Mutating a minibinder against a MarR-type helix-turn-helix protein

The target is an HTH marR-type domain-containing protein: MDKALRFSAQLQQFIGLLLRMVMQNHYRFVKQNGLTMPQMMILYHVQRAGGCTVSEVGEEFGISSAAASQLIDRLVQQGYLTRKEHPHDRRIKENSLTEAGIQIVEASMNAHQSCVADLVSRIDLQTQQQMLPFLEQMVEILQRWFATKTYCDE

Our starting point is a 91-residue minibinder: MSLQFFFMVFYMLYFILQNIDKLEAQGDRTARVSVDDPEKGINEEAIFTLKDGKLRIDIDENGNESTYVFDREQMEQLRDYMNDILGDDDQ

The two are predicted to dock like this:
């Protein structure tokens, strides 16, 4: 078998396995914390925007105000969001992250670190040392690829 | 693409693909996810448009624009692939 074809096949499989690992780990984290994917997305949105209204969530995510309200209500009940009066219209409630909400958002973004640590713990030190130069080369190749790549819109 | 943006795009896509028939019955739909962090130079946005039996995704990553269009068959194939990756159906 052509070595170039075997390398390409292995790289494709490696990429697919990494995608599965990252997505399954994050999905498992979300479920283990009693959240759904739409709820986690709302928490990310609120972190970025500093707050949200039911109407804004509905418009952003393309869902009804009733569905957005139910998702937000559950996040408030779980202690991840808190309601405040809108600065300019007291009939409008703005939802912002609680301390627990900030912590769960940060934990979700750091969850891959514990998954990586577990993977590394299954590799003996000698094998890690042998693999390190190749990992460094791949990282460098990808960094250069992103720095110069301005196509692949098709 | 930031990791947070990648998760938001993936999950929005997954949500839409799990609910194709329901969302199409409700009429034309647009949804949006975004990450904007000026301190880190991040400005990323994705717009999902479900119209006329097609899903259009417009992605802007710091001014780098991409567009993807999926017909019904492609949406179903992508949904099946994502279900396989996650290994679980939404309850």
């Amino acid at each position: 078998m052509d070595k170039a074809l075997r390398f390409s096949a292995q790289l494709q499989q490696f990429i697919g396995l990494l995608l599965r690992m990252v997505m399954q780990n994050h999905y498992r984290f979300v479920k283990q914390n009693g959240l759904t994917m739409p709820q986690m997305m709302i928490l990310y949105h609120v972190q970025r925007a500093g707050g949200c209204t039911v109407s804004e969530v509905g418009e952003e995510f393309g869902i009804s105000s009733a569905a957005a309200s139910q998702l937000i209500d559950r996040l408030v009940q779980q202690g991840y969001l808190t309601r405040k009066e809108h600065p300019h219209d007291r009939r409008i409630k703005e939802n912002s992250l609680t301390e627990a909400g900030i912590q769960i958002v940060e934990a979700s973004m750091n969850a891959h670190q514990s998954c990586v640590a577990d993977l590394v713990s299954r590799i003996d030190l000698q094998t890690q040392q042998q693999m390190l130069p190749f990992l460094e080369q791949m990282v460098e190749i990808l960094q250069r690829w992103f720095a110069t790549k301005t196509y692949c819109d098709e | 693409m930031s990791l947070q943006f990648f998760f938001m795009v993936f999950y929005m896509l997954y949500f839409i693909l799990q609910n194709i028939d329901k969302l199409e019955a409700q009429g034309d739909r647009t949804a949006r996810v975004s990450v904007d962090d000026p301190e880190k130079g991040i400005n990323e946005e994705a717009i999902f448009t479900l119209k006329d039996g097609k899903l259009r995704i417009d992605i802007d990553e710091n001014g780098n624009e991409s567009t993807y269009v999926f017909d019904r068959e492609q949406m179903e194939q992508l949904r099946d692939y994502m279900n396989d990756i996650l290994g679980d159906d939404d309850q």

The site is mostly helical. The binder's first helix lies along a largely hydrophobic surface that includes target M23, H26, M37, M41 and Y44. Its first strand runs beside target E60 to G62, and its second helix reaches target R20 to Y27. Every structure here is a computed model, and every outcome is a prediction rather than a measurement.

1. We begin with F7→V and Y11→S, and the predicted interaction is strengthened. Of the phenylalanine's contacts with target V22, M23, H26 and M109, valine keeps only H26. Serine also touches less than tyrosine, yet still hydrogen-bonds to target H26. Meanwhile binder F6 gains target V22, and binder F10 gains target H26 and M37, so smaller side chains may let the helix settle better. Both mutations enter the running best.

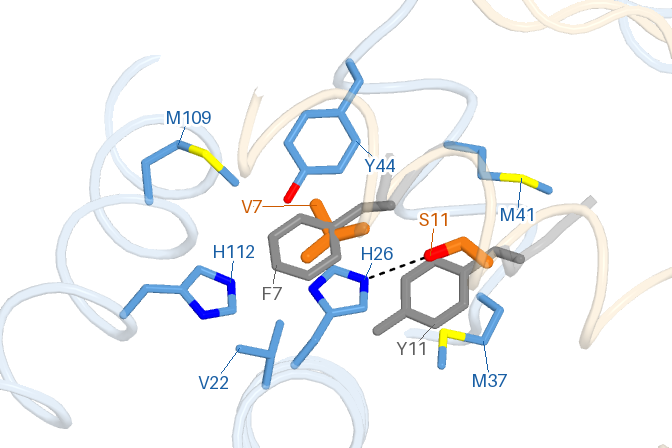
F7→V and Y11→S near target H26, M37 and M41, with old side chains gray, new ones orange and target residues blue. In every panel, a dashed line is a polar contact in that particular model; the discussion ignores those that don't recur across predictions.

2. Variant F10→V with L86→M behaves as a severely compromised binder in the model. Valine keeps target M23 but loses the ring's contacts with H26 and M37, and methionine loses the leucine's contact with target Q24. Reduced packing is a likely cause, though we cannot separate the mutations.

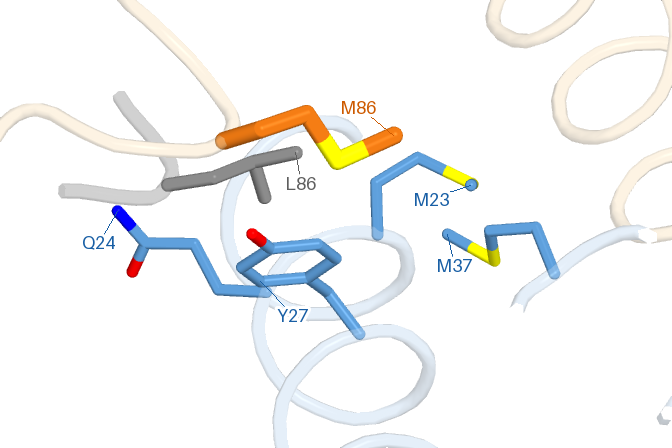
L86→M beside target M23, Q24, Y27 and M37.

3. The predicted consequence of R32→Y with I85→V is weakened binding. Tyrosine retains the backbone hydrogen bond to target E60 but, being neutral, cannot replace the arginine's salt bridge. The shorter valine no longer reaches target M23. Either loss could contribute.

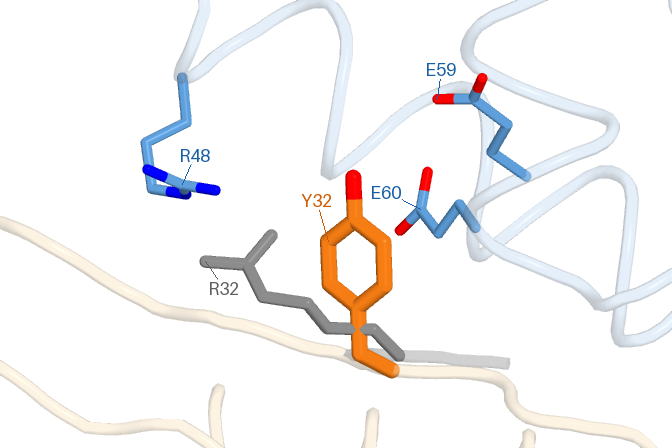
R32→Y beside target R48, E59 and E60.

4. Where N64→L is made, expected affinity is preserved. The asparagine, on the fourth strand, only grazes target Y151, and leucine finds no lasting partner, so little seems at stake here. The running best keeps asparagine.

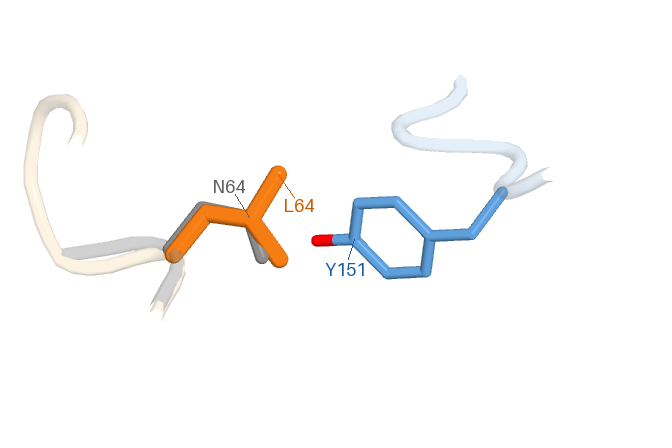
N64→L near target Y151.

5. In the design with F15→Y and A31→N, the modelled interaction is greatly weakened. Phenylalanine rests against target P38, M41 and I63, whereas tyrosine keeps only P38. Asparagine stays against target F61 and adds a hydrogen bond to its backbone. Both mutations bring polar groups into greasy surroundings, where shedding water may cost more than that bond repays.

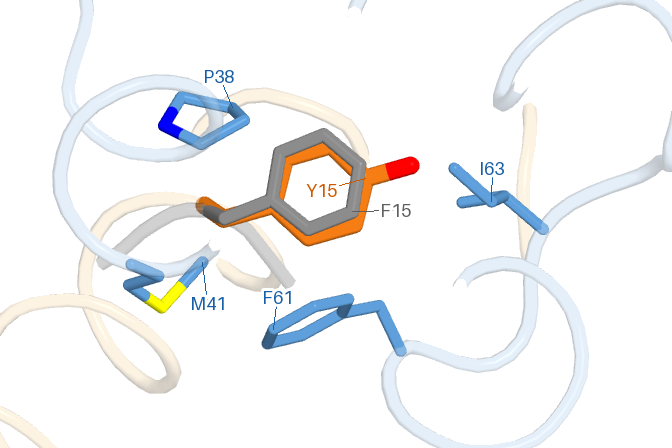
F15→Y among target P38, M41, F61 and I63.

6. Variant V35→Y is predicted to be an improved binder. Neither side chain at this first-strand position holds a steady contact with the target. Nearby, binder R32 loses its salt bridge to target E60, and binder S34 loses a hydrogen bond to target R48. The contacts do not explain the gain, but Y35 joins the running best.

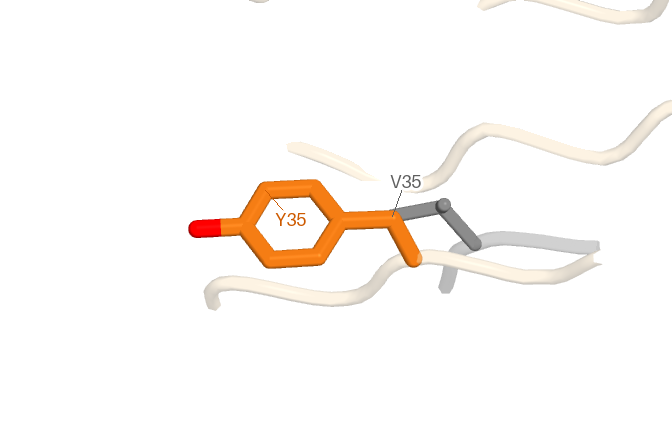
V35→Y, with no target residue close enough to draw.

7. The computed consequence of F10→W with R32→I is weakened binding. Tryptophan keeps target M23 but trades H26 and M37 for L19. Isoleucine preserves both the backbone hydrogen bond and the packing with target E60. That points toward a poor fit for the larger ring, although neither mutation is tested alone.

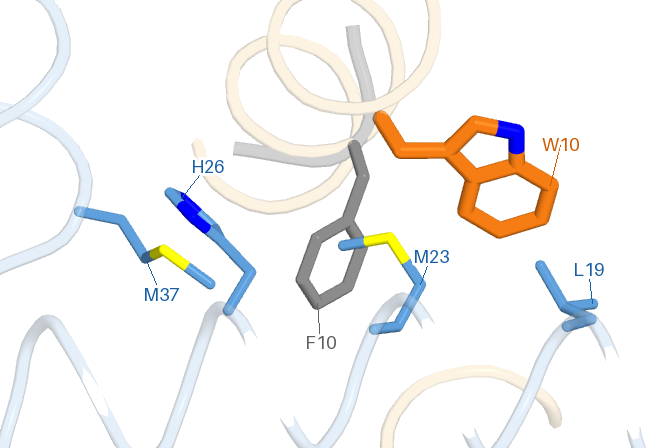
F10→W among target L19, M23, H26 and M37.

8. With R29→K, predicted affinity holds about level. Both side chains are long and positive, and both lie against G62 in the target's loop, which probably makes them interchangeable. Arginine stays.

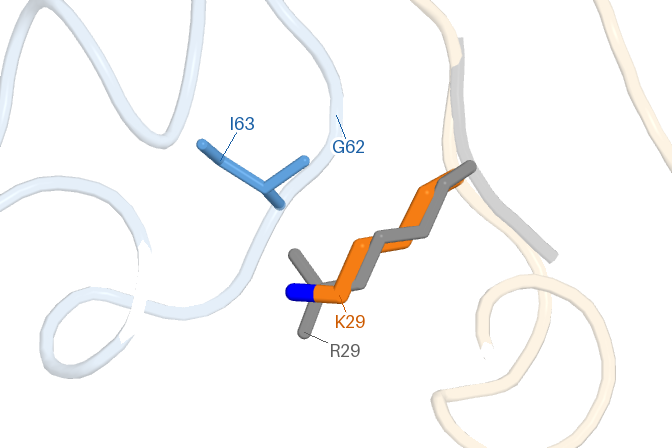
R29→K beside target G62 and I63.

9. In the Q26→E variant, the modelled interaction is preserved. This first-helix glutamine merely brushes target G62, I63 and S64, and glutamate makes no persistent contact. Binder R29 gains a hydrogen bond to the backbone of target G62 without evident benefit, and the mutation is not kept.

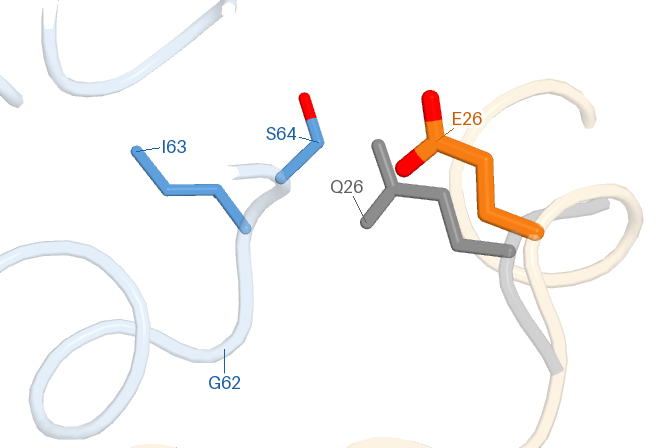
Q26→E near target G62, I63 and S64.

10. Variant V7→Y with M8→Y is computed to be a compromised binder. Binder Y7 adds target V22, Y44 and M109 and hydrogen-bonds to H112. Binder Y8 keeps target M41 and Y44 and bonds to the backbone of H45. However, binder L3 loses target V22, and binder R29 loses target G62. Perhaps the bulky rings win local contacts at the expense of the overall fit.

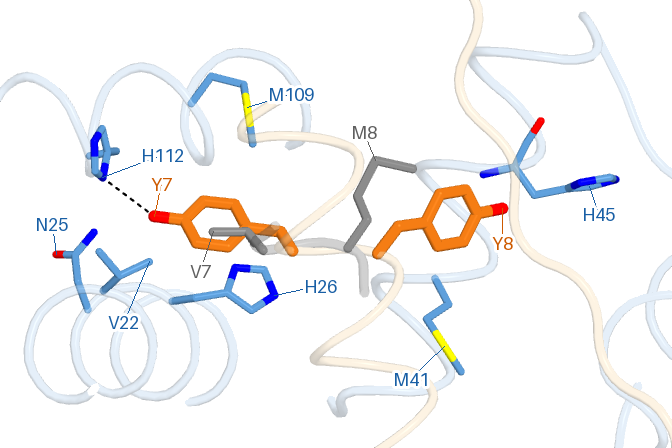
V7→Y and M8→Y among target V22, H26, M41, H45, M109 and H112.

11. The expected consequence of L3→Q is weakened binding. Leucine, near the start of the first helix, nestles against target V22 and H112, while glutamine only skims H112. Because this mutation comes alone, we can reasonably infer that the patch prefers a hydrophobic side chain.

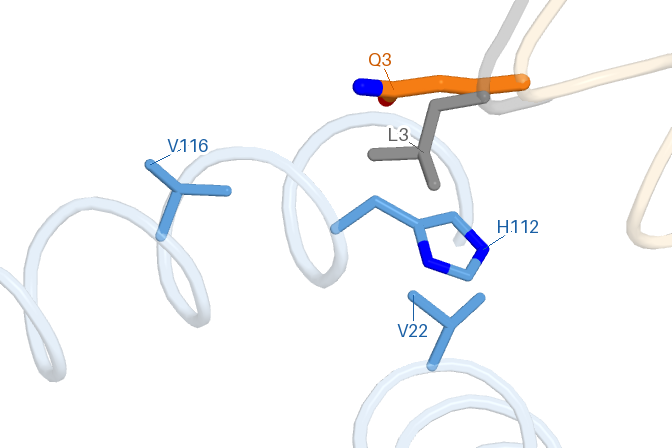
L3→Q beside target V22, H112 and V116.

12. Where V69→I is made, computed affinity is essentially unchanged. Neither residue engages the target steadily from the fourth strand, so the extra carbon presumably has little to offer. Valine remains.

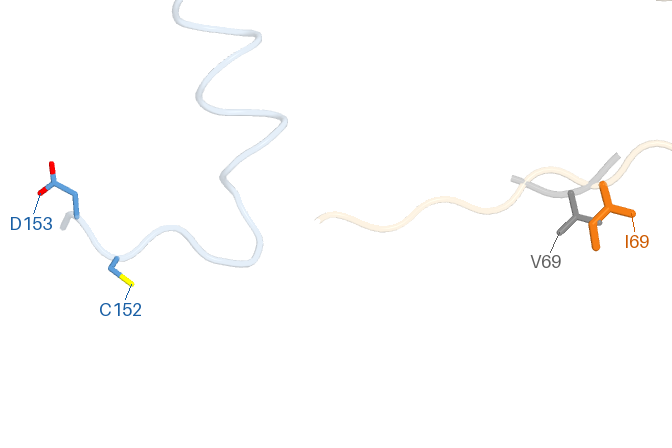
V69→I with target C152 and D153.

13. In the design with Y14→Q and F15→K, the predicted interaction is sharply weakened. The original rings cover target Y27 and M37, and target P38 and I63, respectively. The mutant cannot be placed reliably on the target, so its contacts are unknown. Plausibly, an amide and a charge are poor substitutes on this hydrophobic surface.

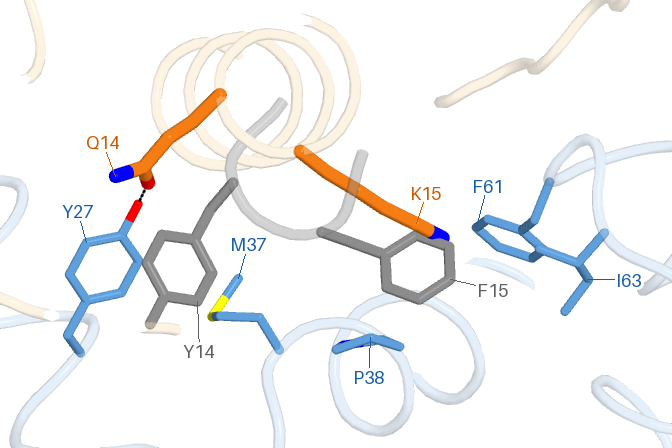
Y14→Q and F15→K with target Y27, M37, P38, F61 and I63.

14. Variant D88→N is modelled as equivalent to the running best. The aspartate, in a binder loop, hydrogen-bonds to target Y27 and forms a salt bridge with target K31, and asparagine maintains neither. Such bonds may be worth little where water competes for them. Aspartate is retained.

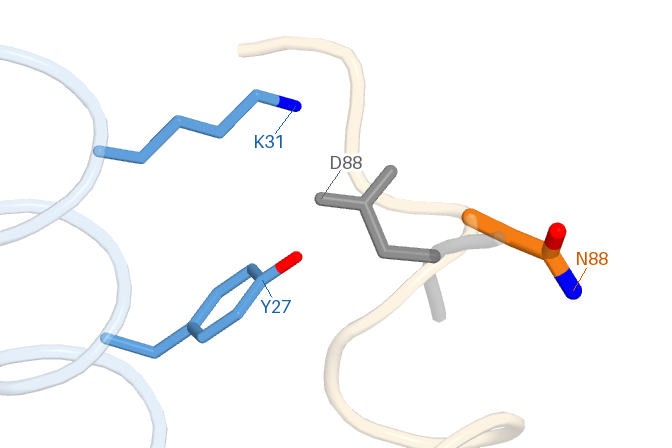
D88→N near target Y27 and K31.

15. The predicted consequence of S11→W with E65→Q is much weaker binding. Tryptophan keeps a hydrogen bond to target H26 and adds M23 and Y27, but binder L3 and F6 lose target V22, and binder F10 loses target H26. Binder position 65 has no stable contact either way, so crowding at position 11 is the likelier cause.

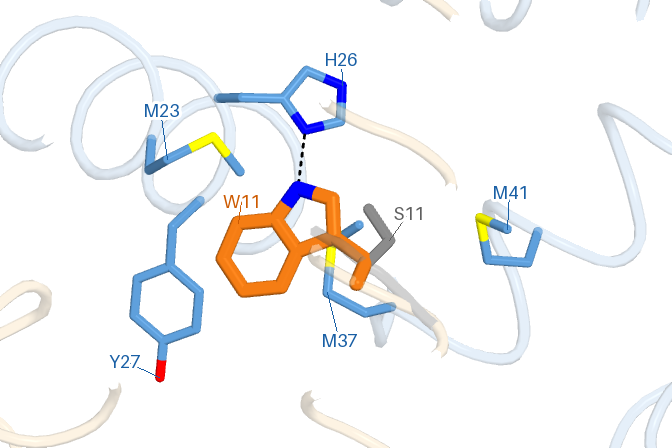
S11→W among target M23, H26, Y27, M37 and M41.

16. Where M8→F and V33→N are made, expected affinity falls steeply. Phenylalanine keeps the methionine's partners and adds target F61. Asparagine gives up the valine's contact with target M41, and binder T30 loses its backbone hydrogen bond to target G62. The strand appears to loosen, whether from the polar residue, the larger ring or both.

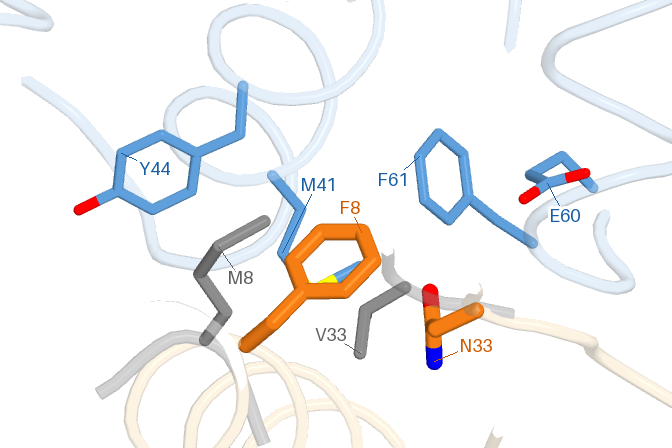
M8→F and V33→N among target M41, Y44, E60 and F61.

17. In the design with Q4→V and S34→E, the computed interaction is weakened. Valine keeps target M109 but loses Y44, while glutamate gains a salt bridge and a backbone hydrogen bond with target R48. The new charge pair may fail to repay the lost packing, or may carry a cost of its own.

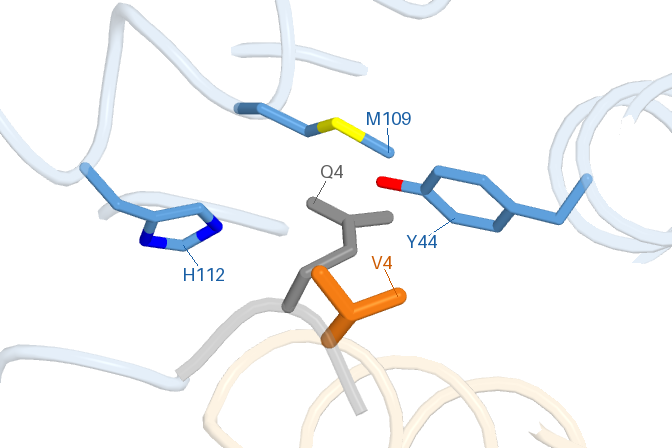
Q4→V near target Y44, M109 and H112.

The best overall is design 6, carrying F7→V, Y11→S and V35→Y. Its interface is modelled with confidence, and it is predicted to bind far better than the start.

Here is its sequence: MSLQFFVMVFSMLYFILQNIDKLEAQGDRTARVSYDDPEKGINEEAIFTLKDGKLRIDIDENGNESTYVFDREQMEQLRDYMNDILGDDDQ

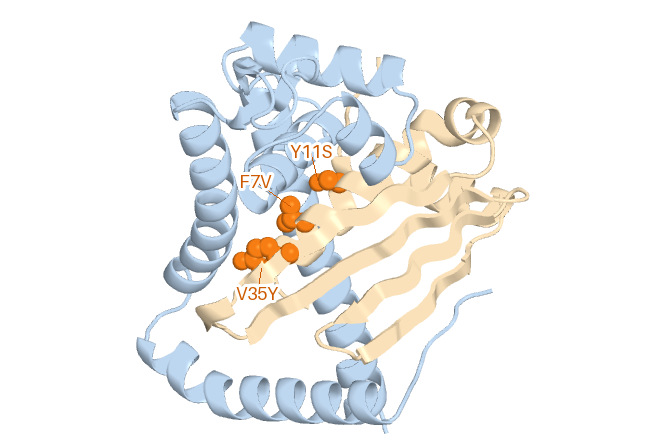
The final complex, with the target pale blue, the binder pale orange and the mutated side chains as orange spheres.

So what does this target want? Remembering that many mutations come in pairs, we can say the predictions favor a first helix with a hydrophobic face: binder L3 against target V22 and H112, binder F10 across target M23, H26 and M37, and the rings of binder Y14 and F15 over target Y27, M37, P38 and I63. Between these, they favor small residues, V7 and S11, beside target H26, with a flexible M8 and a long Q4 reaching target Y44.

On the first strand, they favor backbone pairing with target E60 and G62, small nonpolar residues at binder positions 31 and 33, and, for unexplained reasons, tyrosine at 35. On the second helix, they support keeping the hydrophobic I85 and L86. They argue against large rings at binder positions 7, 8 and 11, resizing F10, and adding polar groups over the hydrophobic patches. Extra hydrogen bonds and salt bridges are no dependable route to better predicted binding.